Scientist: How can an antibody grip a helical surface where hydrophobic side chains lie among charged ones? The target is a DUF721 domain-containing protein from Capnocytophaga.

Target sequence: MSRYNDEISLKEIISELFSQYNLNYGIDKIRTREAWVEIAGTGIVKYTDNVRLQGEKLFITLNNAALKENLSFRKSELAQLINDYLQKEVVKEIIFL

Starting Fv, numbered sequentially along each chain: VH: QVQLQESGPGLVKPSETLSLTCTVSGFSVSSYFLHWVRQAPGKGLEWLGVIYPDGSTDYNTPFTSRLTISVDTSKNQFSLKLSSVTAADTAVYYCARDNLMVDEHWGQGTLVTVSS VL: EIVLTQSPDFQSVTPKEKVTITCRASQSVGYNLHWYQQKPDQSPKLLIKHIRNLDSGIPSRFSGSGSGTDFTLTINSLEAEDAATYYCQQTLTVPHTFGQGTKLEIK

Backbone model:
Amino acid sequence: MSRYNDEISLKEIISELFSQYNLNYGIDKIRTREAWVEIAGTGIVKYTDNVRLQGEKLFITLNNAALKENLSFRKSELAQLINDYLQKEVVKEIIFL
Amino acid sequence: QVQLQESGPGLVKPSETLSLTCTVSGFSVSSYFLHWVRQAPGKGLEWLGVIYPDGSTDYNTPFTSRLTISVDTSKNQFSLKLSSVTAADTAVYYCARDNLMVDEHWGQGTLVTVSS
Amino acid sequence: EIVLTQSPDFQSVTPKEKVTITCRASQSVGYNLHWYQQKPDQSPKLLIKHIRNLDSGIPSRFSGSGSGTDFTLTINSLEAEDAATYYCQQTLTVPHTFGQGTKLEIK
């Protein structure tokens, strides 16, 4: 009587790692948007059209040119505040659009 | 050097309009969030309102019907008008510039007394 | 509106001692909790922004901590020049609000 043993394939292991990576990255996207609201406050959020995390870059679309210019001088401080909120080094660069 | 300086009458009669001007230097009034804050003698700080770079405003709830904050870009000034004043409006009035919603630069303050 | 309640209202403190002042918010203020120092006949001066970040030029004896609704300003070794009234402020939502203040005096 011959039987085949079930083995976890390399494909199944890789798929499990990708699922876990995607879940953690999805959480980081949500939490980073929350961080922007909690740090910027409602006054700045009022001018924020979009917040989008791609890799380690945070893209923030602002609908006011003067605010965009002002906040661009504070990019390092903002990234530090966001990462402090997250308790994790998620954002390495902020880009205002 | 960033500086803000309040100016205006030190005495205002009840029911009249309190009018103050903040003259700024070292930055443009059109580039920052600009605030008015007041402090009654011996009391704490009270936020009155903000004007944004696009000219829109938010006012503290008790003041929404009486308060106007405006900007004069040609003079690099912003101003406060508070109508129908009473003795309860006697206070030191401060203008302030905010960055990241933090009032990091304040004027020296000006006392306005409301008295008959 | 978010109410900030400071404790204590008044404190008399010996130089070189540690001082703590608390600020409690009626609801979460996120990271938008700041501390100001005001000496008699002067405008408020920003000390600490976003809970714990010292403003430029502020001595390291000042520190901030807390989260959510409960926040603390600490002066590790009180100097005579620290006699002042201290205010917390929230800027998460309009209207911005201040605590009622804590007056520190030197014994």

Colleague: All structures and outcomes here are computed predictions, unconfirmed by experiment.

Scientist: Heavy-chain F33 rests against target G43, I44 and L67. If F33N were made, would binding suffer?

Colleague: Yes, predicted binding suffers. Asparagine only grazes target I44, and is probably too small and polar for this patch.

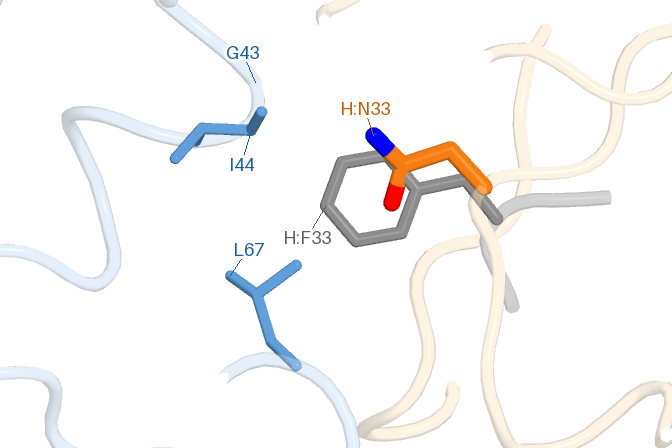
Heavy-chain F33N near target G43, I44 and L67, with the old side chain gray, the new orange and the target blue. Each close-up shows one of several predicted models, with close polar atoms joined by dashes; the text goes by what most predictions agree on, which may be fewer bonds.

Scientist: Heavy-chain N99 touches target R74. Light-chain Y31 contacts target E38, I39, L81, D84 and Y85, while light-chain T93 and H96 make little contact. Is heavy-chain N99Q + light-chain Y31L + T93I + H96W deleterious?

Colleague: Yes, it is predicted to be. Glutamine hydrogen-bonds to target R74, but leucine loses the D84 contact and a backbone bond to E38. Those losses may matter, though no mutation is isolated.

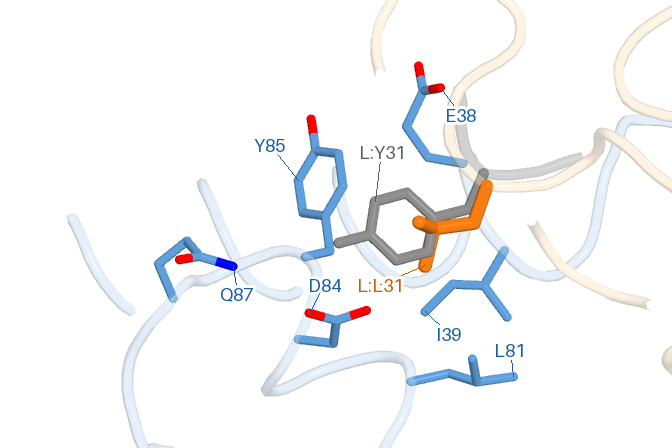
Light-chain Y31L near target E38, I39, L81, D84 and Y85.

Scientist: Heavy-chain Y52 meets target Y47, heavy-chain L100 meets I44 and L71, and heavy-chain M101 grazes I44. Light-chain R52 salt-bridges target D84. Does heavy-chain Y52L + L100I + M101L + light-chain R52T bind more tightly?

Colleague: No, modelled binding is weaker. Heavy-chain L101 gains packing on target R74, E77 and L78, but losing the salt bridge may outweigh that.

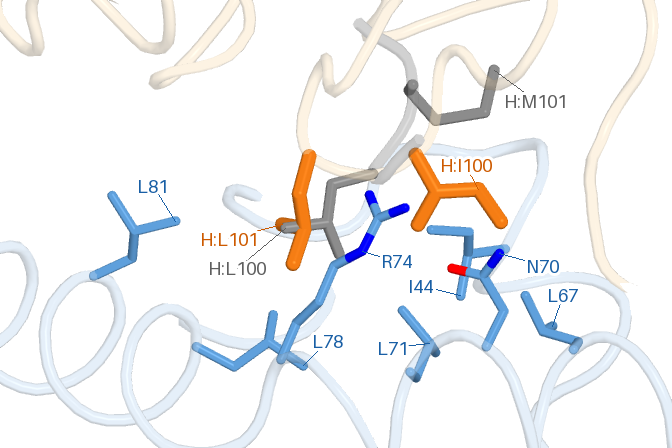
Heavy-chain L100I + M101L near target I44, L71, R74 and L78.

Scientist: Light-chain N53 brushes target L81. Does N53H leave binding intact?

Colleague: Yes, essentially untouched in the prediction. Histidine lies against target L81 and hydrogen-bonds to D84, so the contacts don't explain the lack of gain.

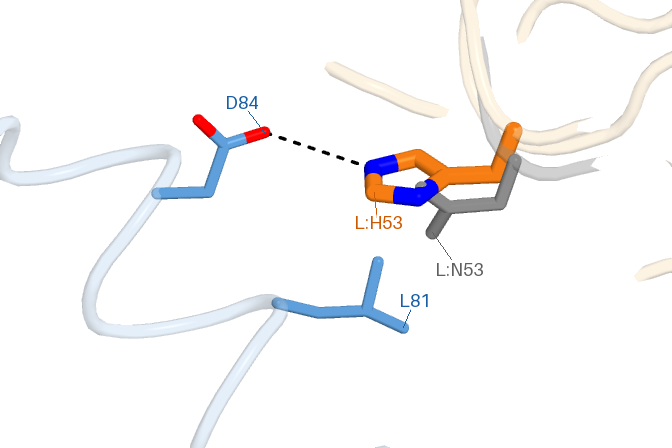
Light-chain N53H near target L81 and D84.

Scientist: Light-chain K49, in the framework, pairs with target E77 but sits near positive R74. Any benefit from K49E?

Colleague: No predicted benefit, no harm. Glutamate pairs with target R74 and sits near E77, apparently exchanging one attraction and repulsion for another.

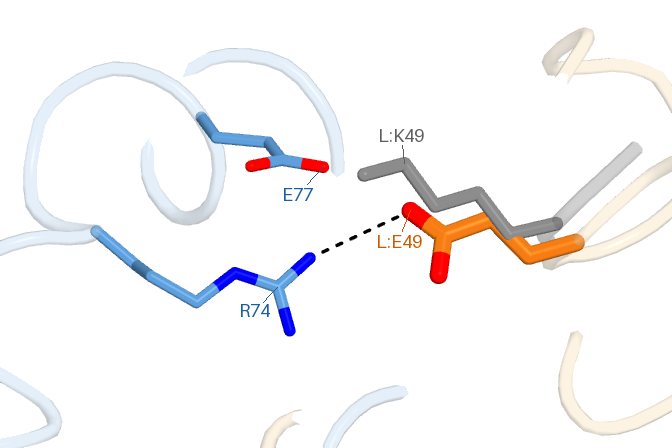
Light-chain K49E near target R74 and E77.

Scientist: Still on the starting design, heavy-chain M101 and light-chain N53 scarcely reach target I44 and L81, respectively. With heavy-chain M101S + light-chain N53F, would binding suffer?

Colleague: No, predicted binding improves, making this the current lead. Serine hydrogen-bonds to the target's A40 backbone, and phenylalanine covers Q80, L81 and D84. Either or both could be responsible.

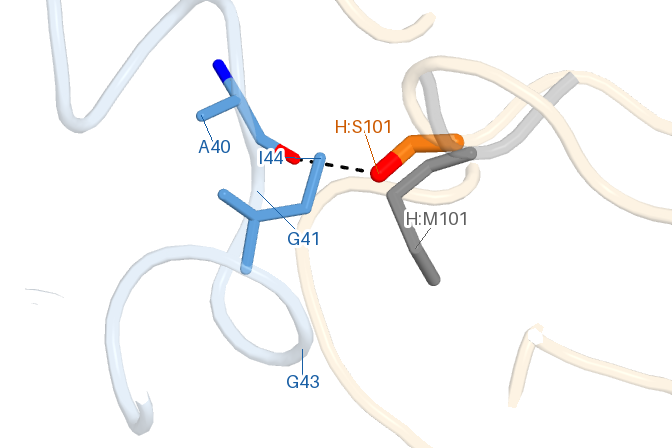
Heavy-chain M101S near target A40, G41, G43 and I44.

Scientist: Heavy-chain F33 now contacts target G43, I44, Y47 and L67, and heavy-chain D54 hydrogen-bonds to Y47. Is F33H + D54S deleterious?

Colleague: Yes, by prediction. Serine keeps the hydrogen bond, while histidine loses target Y47 and L67. Its more polar ring is the likelier culprit.

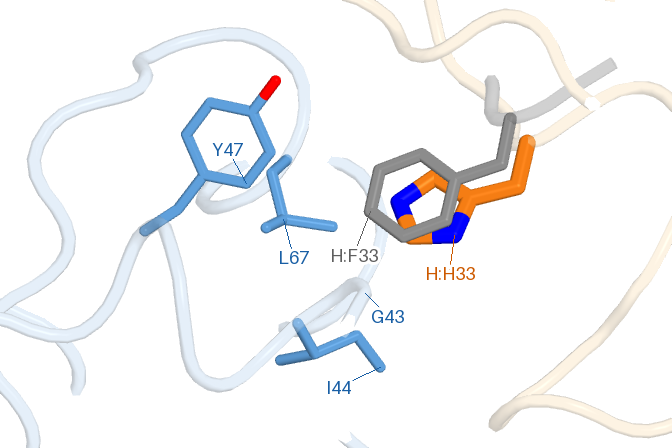
Heavy-chain F33H near target G43, I44, Y47 and L67.

Scientist: Heavy-chain S30 grazes target A66, and heavy-chain L100 contacts L71, E77 and L78. Light-chain H50 and F53 both meet target L81. Does heavy-chain S30F + L100N + light-chain H50L + F53K bind more tightly than the current lead?

Colleague: No, computed binding is far weaker. Asparagine contacts target I44 instead, and lysine leaves L81 for E77. Making two hydrophobic contact residues polar plausibly contributes.

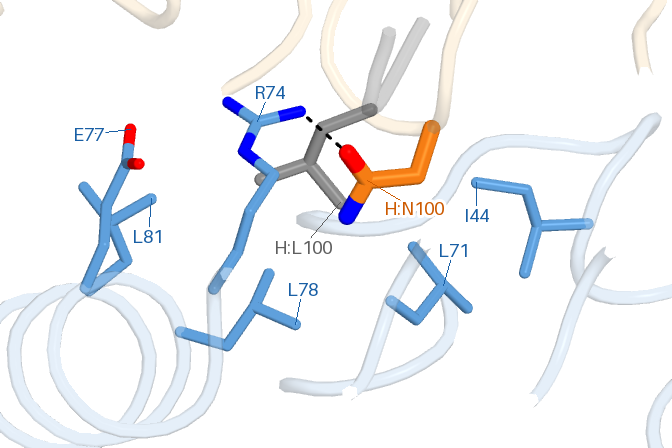
Heavy-chain L100N near target I44, L71, E77 and L78.

Scientist: Heavy-chain N99 hydrogen-bonds to target R74. Does N99Y leave binding intact?

Colleague: Yes, and it improves predicted binding, so it joins the current lead. Tyrosine lies against target L71 and R74 and bonds to the L71 backbone. Its ring probably suits both leucine and arginine's hydrocarbon stem.

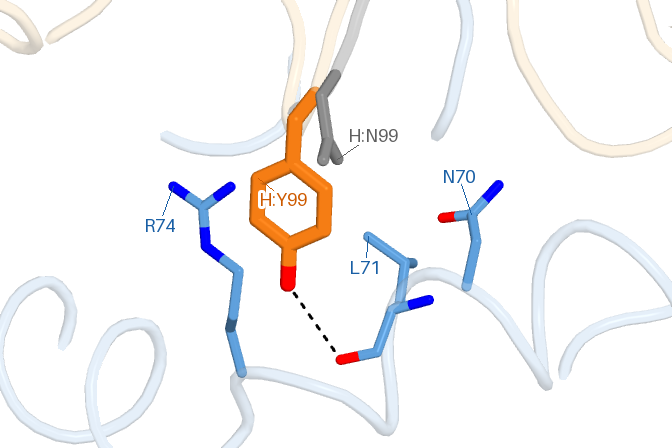
Heavy-chain N99Y near target N70, L71 and R74.

Scientist: Heavy-chain F33 still covers target G43, I44, Y47 and L67. Any benefit from F33M?

Colleague: Neither benefit nor harm is predicted, so phenylalanine stays. Methionine retains only target I44, suggesting that hydrophobic bulk matters more here than aromaticity.

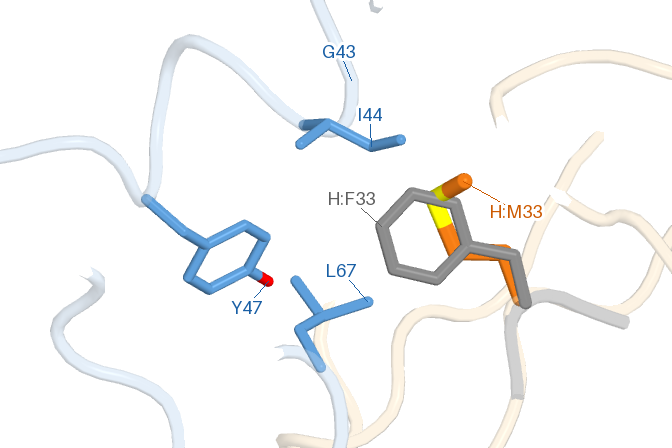
Heavy-chain F33M near target G43, I44, Y47 and L67.

Scientist: Heavy-chain F33 and Y99 keep their contacts, heavy-chain P53 touches target A66, and light-chain N32 bonds to the target's E38 and I39 backbone. With heavy-chain F33P + P53M + Y99L + light-chain N32Y, would binding suffer?

Colleague: Yes, predicted binding suffers greatly. Heavy-chain P33 makes no stable contact, and the bonds to the target's L71 and I39 backbone disappear. Methionine reaches target Y47 and L67, apparently without compensating.

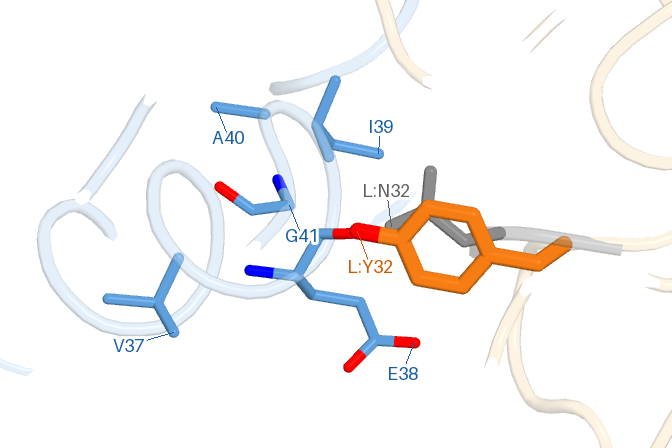
Light-chain N32Y near target E38, I39 and G41.

Scientist: Heavy-chain S31 bonds to target N70, heavy-chain Y99 to L71, and heavy-chain L100 now contacts I39, A40 and L78. Light-chain G30 skims target E38. Is heavy-chain S31K + Y99F + L100V + light-chain G30Q deleterious?

Colleague: Yes, in the prediction. Lysine gains a salt bridge with target E69, but light-chain Y31 and N32 lose bonds to the target's E38 and I39 backbone. Replacing the flexible glycine may disturb their loop.

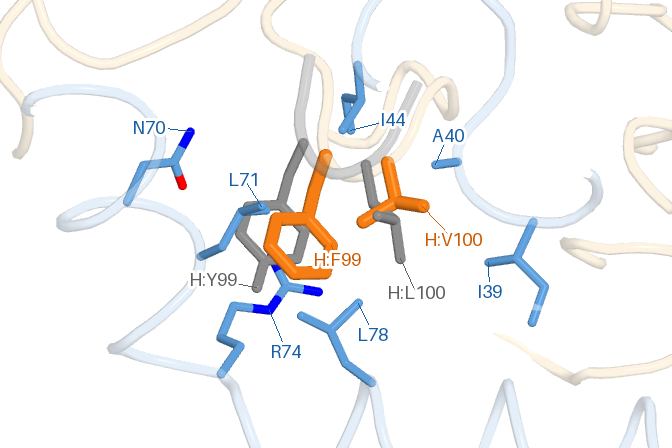
Heavy-chain Y99F + L100V near target I39, I44, L71, R74 and L78.

Scientist: Heavy-chain S31 and L100 sit as before, heavy-chain E104 salt-bridges target R74, and light-chain F53 covers target L81 and D84. Does heavy-chain S31T + L100Y + E104D + light-chain F53N bind more tightly?

Colleague: No, expected binding is much weaker. The shorter aspartate loses the bridge, and asparagine hardly reaches target L81. Heavy-chain Y100 occupies target L71 while heavy-chain Y99 loses it, perhaps through crowding.

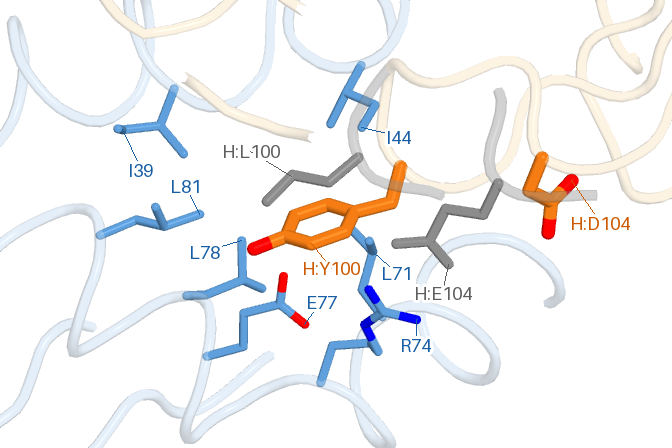
Heavy-chain L100Y + E104D near target L71, R74, E77 and L78.

Scientist: In the current lead, heavy-chain F33 spans target G43, I44, Y47 and L67. Does F33N leave binding intact in this background?

Colleague: No, it impairs predicted binding again. Asparagine merely brushes target G43 and I44, consistent with a need for nonpolar cover.

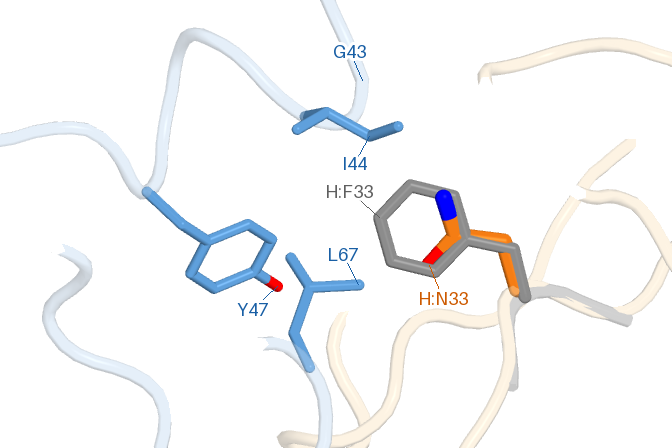
Heavy-chain F33N near target G43, I44, Y47 and L67.

Scientist: Light-chain R52 pairs with target D84. Any benefit from R52I?

Colleague: None. It's a large predicted liability. Isoleucine makes no lasting contact, and light-chain H50 loses target I39. This single mutation suggests the salt bridge is important and may steady neighboring contacts.

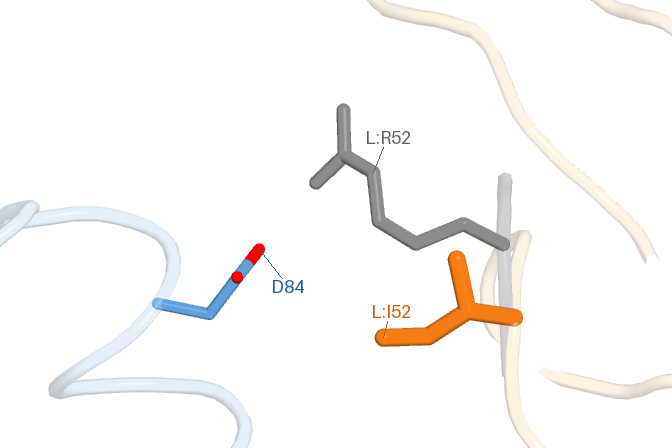
Light-chain R52I near target D84.

Scientist: Heavy-chain S28 has no stable contact, and heavy-chain Y99 meets target L71 and R74. Light-chain Y31 bonds to target E38 and D84, and light-chain N32 to E38 and I39. With heavy-chain S28P + Y99F + light-chain Y31Q + N32S, would binding suffer?

Colleague: No, predicted binding improves, and this variant becomes the current lead. Phenylalanine keeps the packing without tyrosine's hydrogen bond, glutamine gives up target D84, and proline stays out of contact. Light-chain S32 and H50 add bonds to the target's E38 and I39 backbone, respectively. Smaller side chains may allow a closer fit, but no mutation can be credited alone.

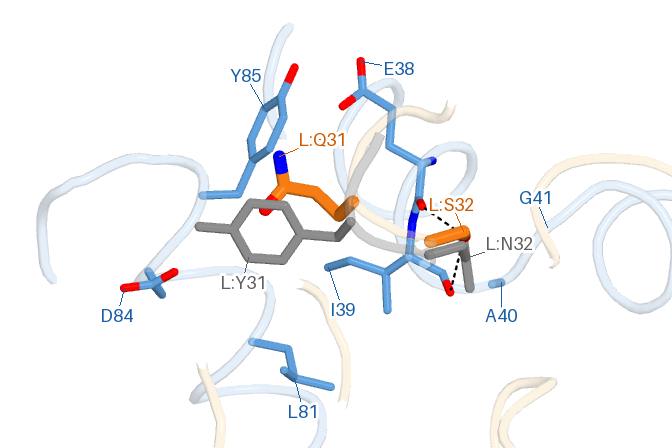
Light-chain Y31Q + N32S near target E38, I39, D84 and Y85.

Scientist: Heavy-chain F33 contacts target I44, Y47 and L67, and heavy-chain S101 bonds to the target's A40 backbone. Is F33G + S101R deleterious?

Colleague: Yes, it is predicted to be. Arginine bonds to the target's V37 and E38 backbone, but glycine leaves the hydrophobic patch, probably the greater effect.

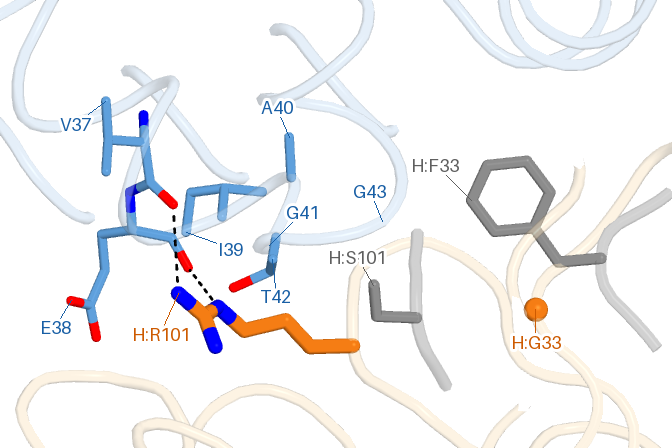
Heavy-chain F33G + S101R near target V37, E38, A40 and G43.

Scientist: Which design comes out best?

Colleague: The one carrying heavy-chain S28P + N99F + M101S + light-chain Y31Q + N32S + N53F. It is predicted to bind far better than the start, with a confidently modelled interface.

Final sequence: VH: QVQLQESGPGLVKPSETLSLTCTVSGFPVSSYFLHWVRQAPGKGLEWLGVIYPDGSTDYNTPFTSRLTISVDTSKNQFSLKLSSVTAADTAVYYCARDFLSVDEHWGQGTLVTVSS VL: EIVLTQSPDFQSVTPKEKVTITCRASQSVGQSLHWYQQKPDQSPKLLIKHIRFLDSGIPSRFSGSGSGTDFTLTINSLEAEDAATYYCQQTLTVPHTFGQGTKLEIK

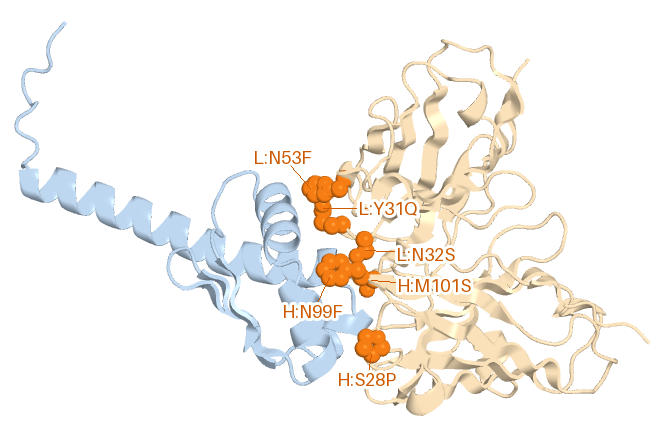
The final complex, with the target pale blue, the binder pale orange and side chains that differ from the start as orange spheres.

Scientist: What does this target want from a binder?

Colleague: The predictions favor hydrophobic cover supported by polar anchors. On the heavy chain, that means phenylalanine or methionine at 33 against target I44, and an aromatic ring at 99 against target L71 and R74. On the light chain, it means arginine at 52 facing target D84.

With less certainty, because they are changed only in combinations, the predictions favor heavy-chain L100 and light-chain F53 over the target's leucines. They likewise favor heavy-chain S101 and light-chain Q31 and S32 bonding to the target backbone from E38 to A40.

They argue against small or polar residues at heavy-chain 33, against removing the salt bridge to target D84, and against combinations that shed those backbone bonds. Extra contacts alone don't guarantee a predicted gain.